# Nanobody substitutions at the PqqD interface

The target is the pyrroloquinoline quinone biosynthesis peptide chaperone PqqD from Alphaproteobacteria.

Target sequence: MKDRILISEESVPKFSSHVKLEFNKQREQWVVLAPEKLMVPDETSVAILKFCDGKSTIRSIIDKLTAQYKAKREVISRDVTGLIQDLADKGFMVTVNEGQD

Starting nanobody, numbered sequentially along the chain: QVQLQESGGGLVQAGGSLRLSCAASGRSISDYSVGWYRQAPGKEREFVATILKPGWEKYADSVKGRFTISRDNAKNTVYLQMNSLKPEDTAVYYCAAKLAKGVSFISAGDTRLYWGQGTQVTVSS

All structures and binding changes described here are computed predictions, not measurements.

1. Lys98Tyr, in the binder's CDR3, is predicted to diminish binding relative to the starting design, which serves as the reference. The lysine only grazes target Gln29, whereas the tyrosine lies against target Asp42 and Glu43. Binder Arg112 also replaces Thr111 against target Val40. Losing a positive charge near two acidic residues may cost more than the ring contributes.

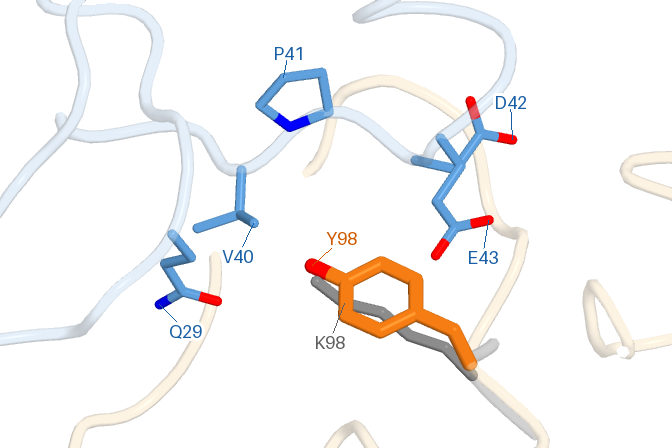
Lys98Tyr near target Gln29, Asp42 and Glu43, with the old side chain gray, the new one orange and target residues blue. Throughout, dashed lines are the polar contacts of just the one model drawn; the description keeps to bonds found in a majority of the models.

2. Glu57Leu in CDR2, combined with Ala100Glu, Val103Met and Ser104Ala in CDR3, is computed to be neutral. Leu57 keeps the backbone hydrogen bond to target Lys70. Glu100 hydrogen-bonds to target Glu43 and Thr44 but sits near the like charge of Asp42. Met103 trades target Met39 for Val32, Leu83 and Leu87, while Ala104 loses the backbone bond to target Val40. Gains and losses may cancel, and the reference stands.

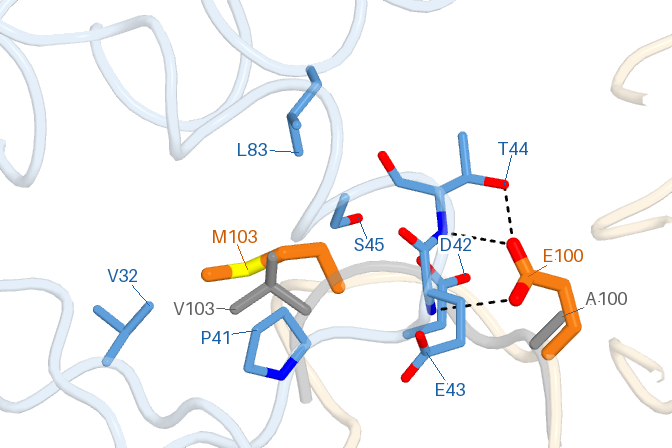
Val103Met and Ala100Glu with target Val32, Pro41, Asp42, Glu43, Thr44 and Leu83.

3. Lys101Glu, in CDR3, leaves predicted binding about the same and is not adopted here. Either residue hydrogen-bonds to target Asp42 through its backbone. Because that bond does not use the binder's side chain, it can plausibly survive even a charge reversal.

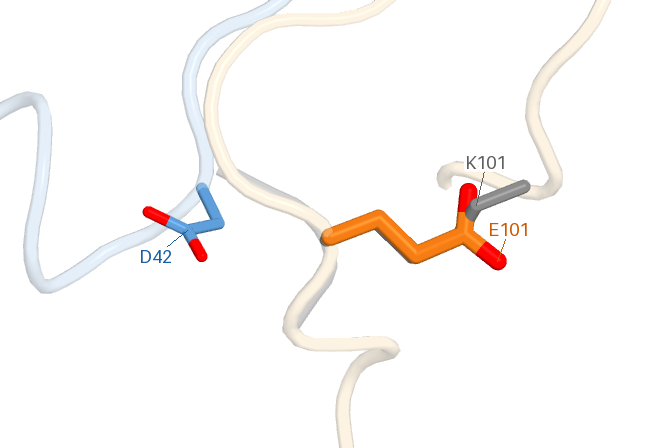
Lys101Glu beside target Asp42.

4. Ser104Val, in CDR3, is favored by the calculation, and this mutant becomes the reference. Serine and valine make the same backbone hydrogen bond with target Val40, so the contacts do not explain the gain. One possibility is that valine, whose branched side chain prefers an extended backbone, helps hold the loop alongside the target's strand.

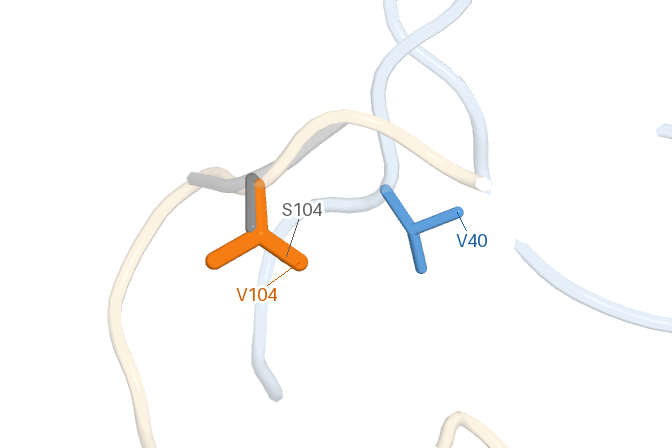
Ser104Val beside target Val40.

5. Leu52Glu, in CDR2, is computed to be unfavorable. Leucine rests against target Glu43, Thr44 and Tyr69. Glutamate hydrogen-bonds to the first two, but leaves Tyr69 and approaches the negative charge of target Asp42. Nearby, the backbone bond to target Lys70 shifts from binder Glu57 to Gly55. Repulsion and lost nonpolar contact probably outweigh the new hydrogen bonds.

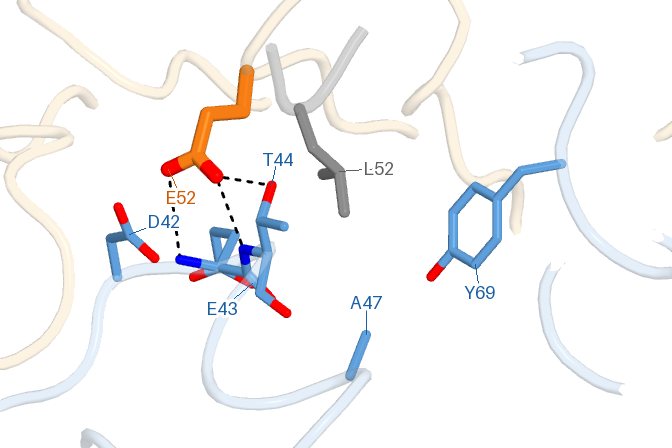
Leu52Glu among target Asp42, Glu43, Thr44 and Tyr69.

6. Ile106Ala, in CDR3, makes little difference to the calculation, so the reference keeps isoleucine. Alanine gives up contact with target Arg27 and Val40, yet still touches Leu38 and pairs with its backbone. That pairing appears to matter more than the reach of the side chain.

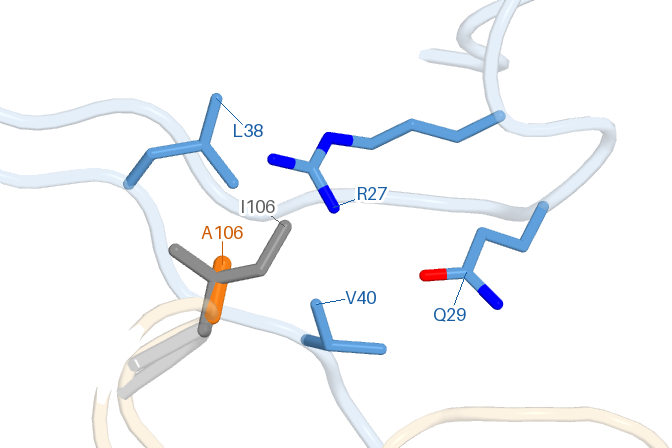
Ile106Ala with target Arg27, Leu38 and Val40.

7. Lys58Arg, in CDR2, is predicted to leave binding essentially unchanged and is set aside. Lysine leans on target Tyr69. Arginine preserves the charge and that contact, adds a hydrogen bond to Tyr69 and reaches target Gln68. Extra polar contacts may earn little when they merely replace interactions with water.

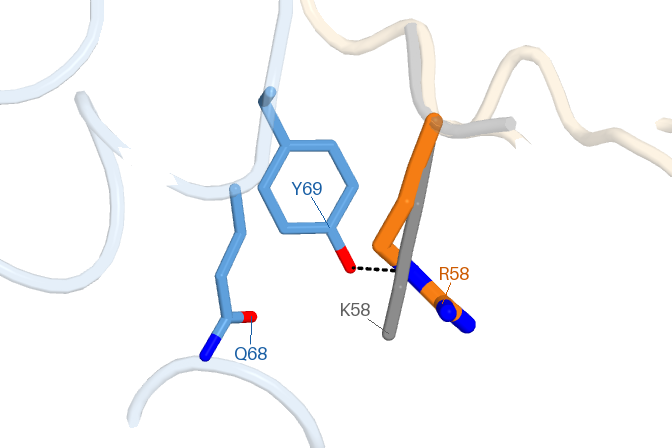
Lys58Arg beside target Gln68 and Tyr69.

8. Ile106Glu is neither favored nor disfavored, and isoleucine stays. Glutamate retains the contacts with target Arg27, Leu38 and Val40 and forms a salt bridge with Arg27. Branched, small and acidic side chains thus fare alike here, consistent with their shared backbone bond to target Leu38 doing the main work.

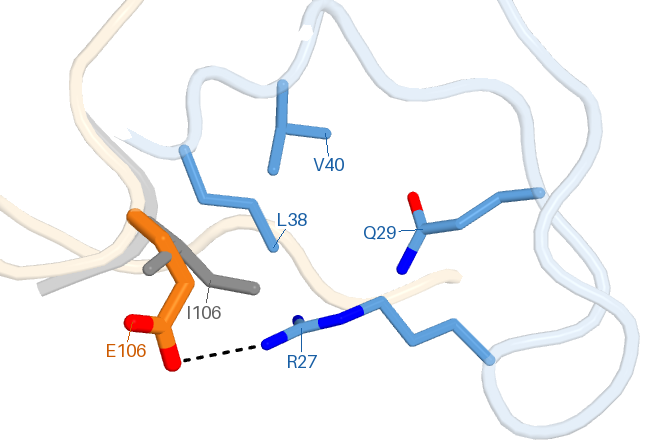
Ile106Glu with target Arg27, Leu38 and Val40.

9. Ser33Asn, in CDR1, is predicted to boost binding and joins Ser104Val in the reference. Serine sits against target Glu43, while asparagine only brushes Asp42, Glu43 and Thr44. In CDR2, Pro54 now meets target Asp79 and Trp56 meets target Ala71, although binder Lys53 loses its contact with Thr44 and its salt bridge to Asp79. The benefit may be indirect, arising from how CDR2 settles.

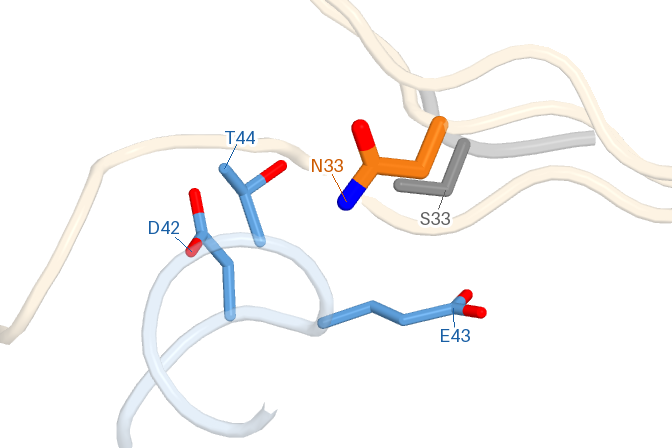
Ser33Asn near target Asp42, Glu43 and Thr44.

10. Trp56Gln, in CDR2, is strongly disfavored by the calculation. Tryptophan nestles among target Thr44, Ile48, Leu65, Tyr69, Ala71 and Ile76, and hydrogen-bonds to Asp79. The mutant cannot be placed reliably on the target, so its contacts are unknown. Glutamine can donate a hydrogen bond, but it lacks the broad ring that this largely hydrophobic pocket seems to need.

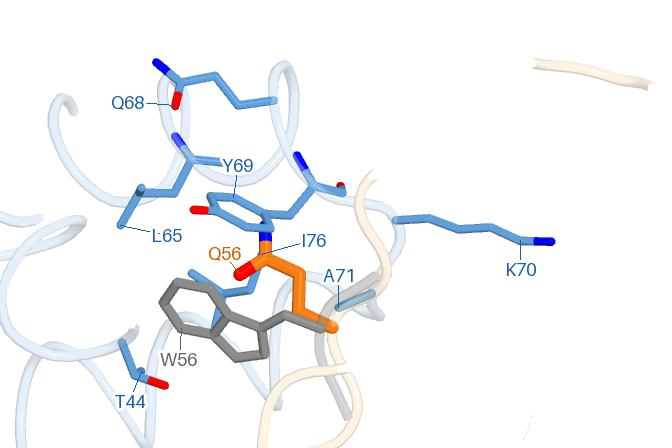
Trp56Gln overlaid on the reference pose, with target Thr44, Leu65, Tyr69, Ala71 and Ile76.

11. Glu57Arg has no appreciable effect on predicted binding, and glutamate remains. Both residues pair with the backbone of target Lys70, though arginine loses glutamate's additional contact with that lysine. Tolerance of the reversed charge suggests that attraction to Lys70 contributes little.

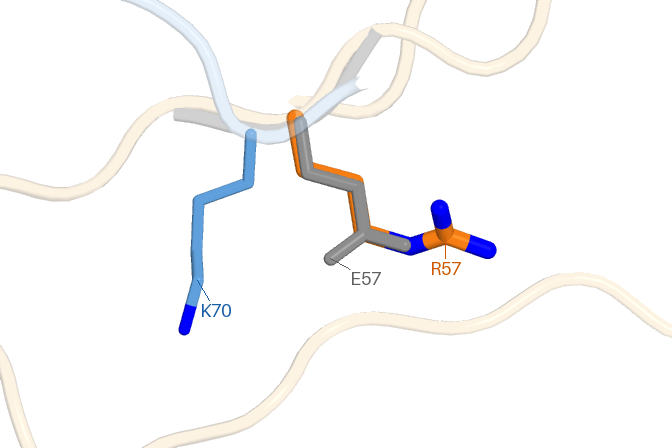
Glu57Arg beside target Lys70.

12. Lys101Glu, Phe105Leu, Ile106Ala and Gly109Ala, all in CDR3, are together computed to be favorable, and all enter the reference. Glu101 and Ala106 preserve the backbone bonds to target Asp42 and Leu38. Leu105 still touches target Lys37 but no longer Met39, and Ala109 reaches target Val40, where glycine had no consistent contact. Lys101Glu and Ile106Ala were each neutral in earlier backgrounds, which hints at the other two substitutions or a joint effect, but no single one can be credited.

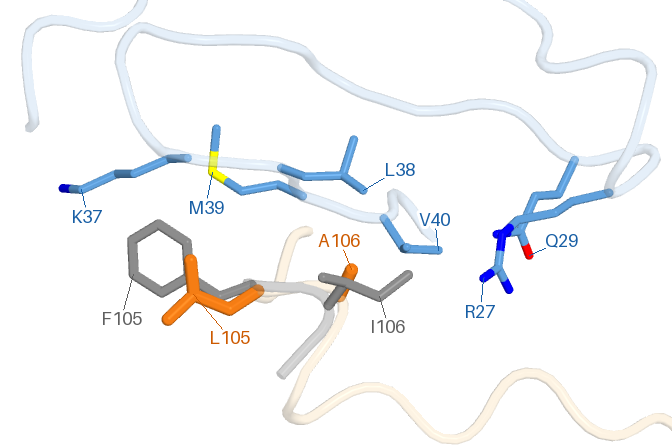
Ile106Ala and Phe105Leu with target Arg27, Lys37, Leu38, Met39 and Val40.

13. Leu52Ile and Glu57Leu in CDR2, with Val103Met and Thr111Pro in CDR3, are predicted to diminish binding sharply. Ile52 and Leu57 keep their predecessors' contacts, Met103 adds target Val32 and Leu87, and Pro111 loses only a faint touch on target Val40. These contacts do not account for so large a drop. Proline could constrain CDR3, or isoleucine's branching could strain CDR2, but neither is tested alone.

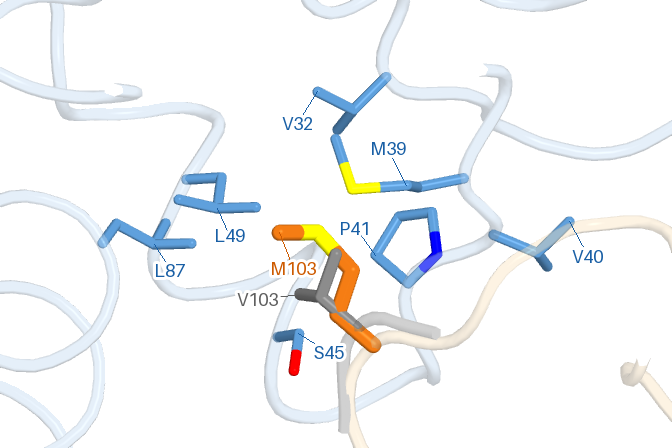
Val103Met among target Val32, Met39, Pro41 and Leu87.

14. The calculation disfavors Glu57Trp. The backbone bond to target Lys70 persists, and the ring adds contact with Lys70 and Ala71, so no lost interaction explains the result. Since the long, flexible arginine was tolerated, a rigid, bulky ring may be a poor match for this target loop.

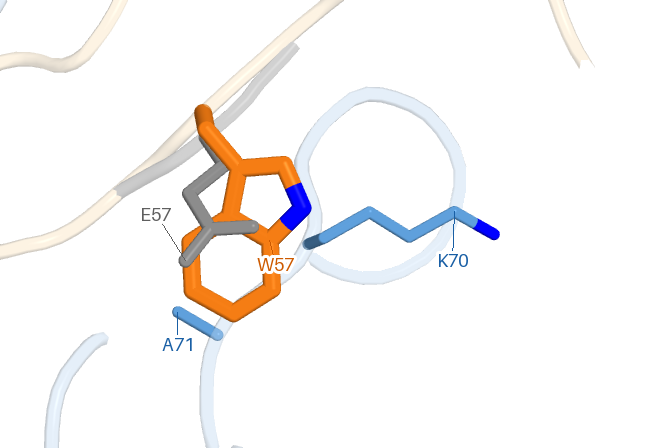
Glu57Trp beside target Lys70 and Ala71.

15. Ala100His, in CDR3, is computed to be unfavorable. Alanine scarcely reaches target Asp42, whereas histidine presses against it and forms a hydrogen bond. The contacts alone give no reason for the loss, though fitting the ring and stripping water from the aspartate may cost more than the bond returns.

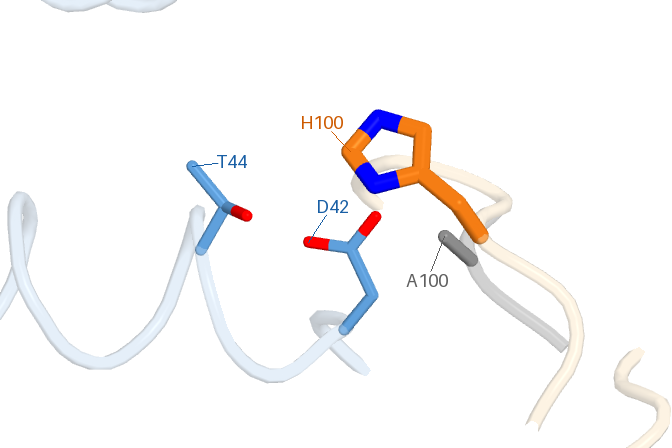
Ala100His near target Asp42 and Thr44.

16. Ala100Lys is predicted to diminish binding greatly. Despite its opposite charge, lysine merely skims target Asp42, as alanine does, and forms no salt bridge. Meanwhile binder Pro54 loses contact with target Asp79, and binder Trp56 with target Ala71. These are the contacts that appeared with Ser33Asn, so the substitution may disturb the seating of CDR2. Alanine stays.

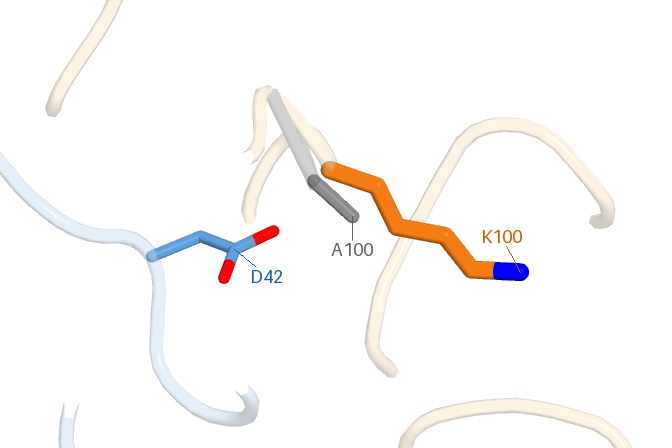
Ala100Lys beside target Asp42.

17. Pro54Val, in CDR2, is computed to be neutral, and the reference keeps proline. Both residues rest against target Asp79. A compact nonpolar side chain seems sufficient here, with no evident need for proline's ring.

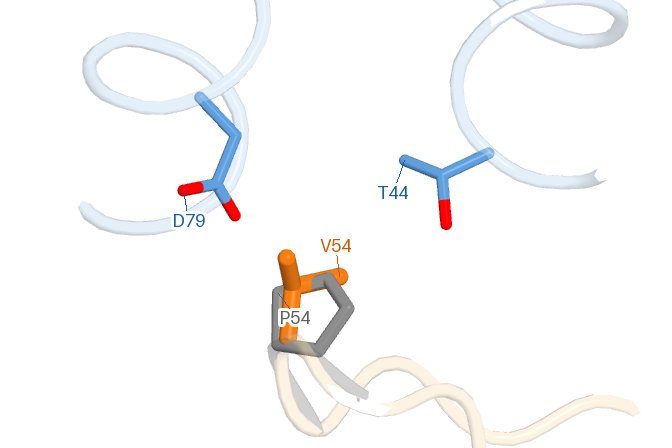
Pro54Val near target Thr44 and Asp79.

18. Leu52His leaves predicted binding much as it is and is not carried forward. Histidine maintains leucine's contacts with target Glu43, Thr44 and Tyr69 and adds hydrogen bonds to the first two. Glutamate also made such bonds yet was disfavored, which suggests that keeping Tyr69 contact and avoiding negative charge matter more.

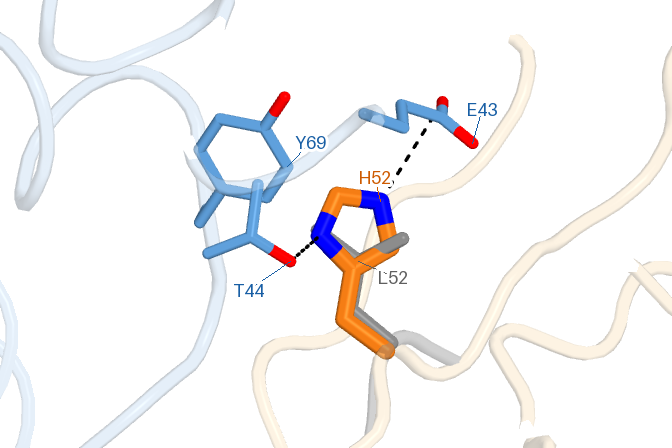
Leu52His among target Glu43, Thr44 and Tyr69.

The best design overall is mutant 12, which the calculation strongly favors over the start. It carries Ser33Asn, Lys101Glu, Ser104Val, Phe105Leu, Ile106Ala and Gly109Ala, and its interface is predicted with confidence.

Final sequence: QVQLQESGGGLVQAGGSLRLSCAASGRSISDYNVGWYRQAPGKEREFVATILKPGWEKYADSVKGRFTISRDNAKNTVYLQMNSLKPEDTAVYYCAAKLAEGVVLASAADTRLYWGQGTQVTVSS

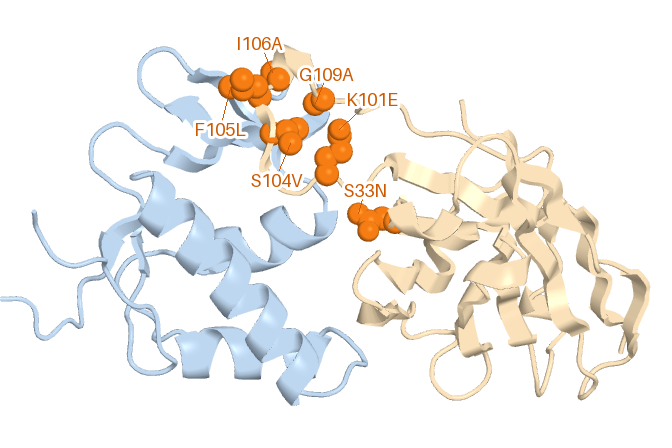
The final complex, with the target pale blue, the binder pale orange and side chains that differ from the start as orange spheres.

The predictions favor a binder that holds PqqD in two ways. On the target's helices, CDR2 supplies Trp56, whose large ring occupies a hydrophobic pocket and hydrogen-bonds to target Asp79. Around it, binder position 52 accepts leucine or histidine, 54 proline or valine, and 58 lysine or arginine. Position 57 bonds through its backbone and tolerates either charge. In CDR1, asparagine is preferred to serine at 33.

Along the target's strand and the adjoining Asp42, CDR3 makes backbone hydrogen bonds from positions 101, 102, 104 and 106, with binder Val103 against target Met39 and Pro41. The predictions favor valine over serine at 104 and allow varied side chains at 101 and 106. Binder Leu105 and Ala109 are supported only as part of a combination.

The predictions argue against trading Trp56 for a smaller polar residue, and against glutamate at 52, tryptophan at 57, tyrosine at 98, histidine or lysine at 100, and the combination in mutant 13. Several of these add contacts and still fare worse, so preserving the filled pocket and the backbone pairing appears more useful than simply touching more of the target.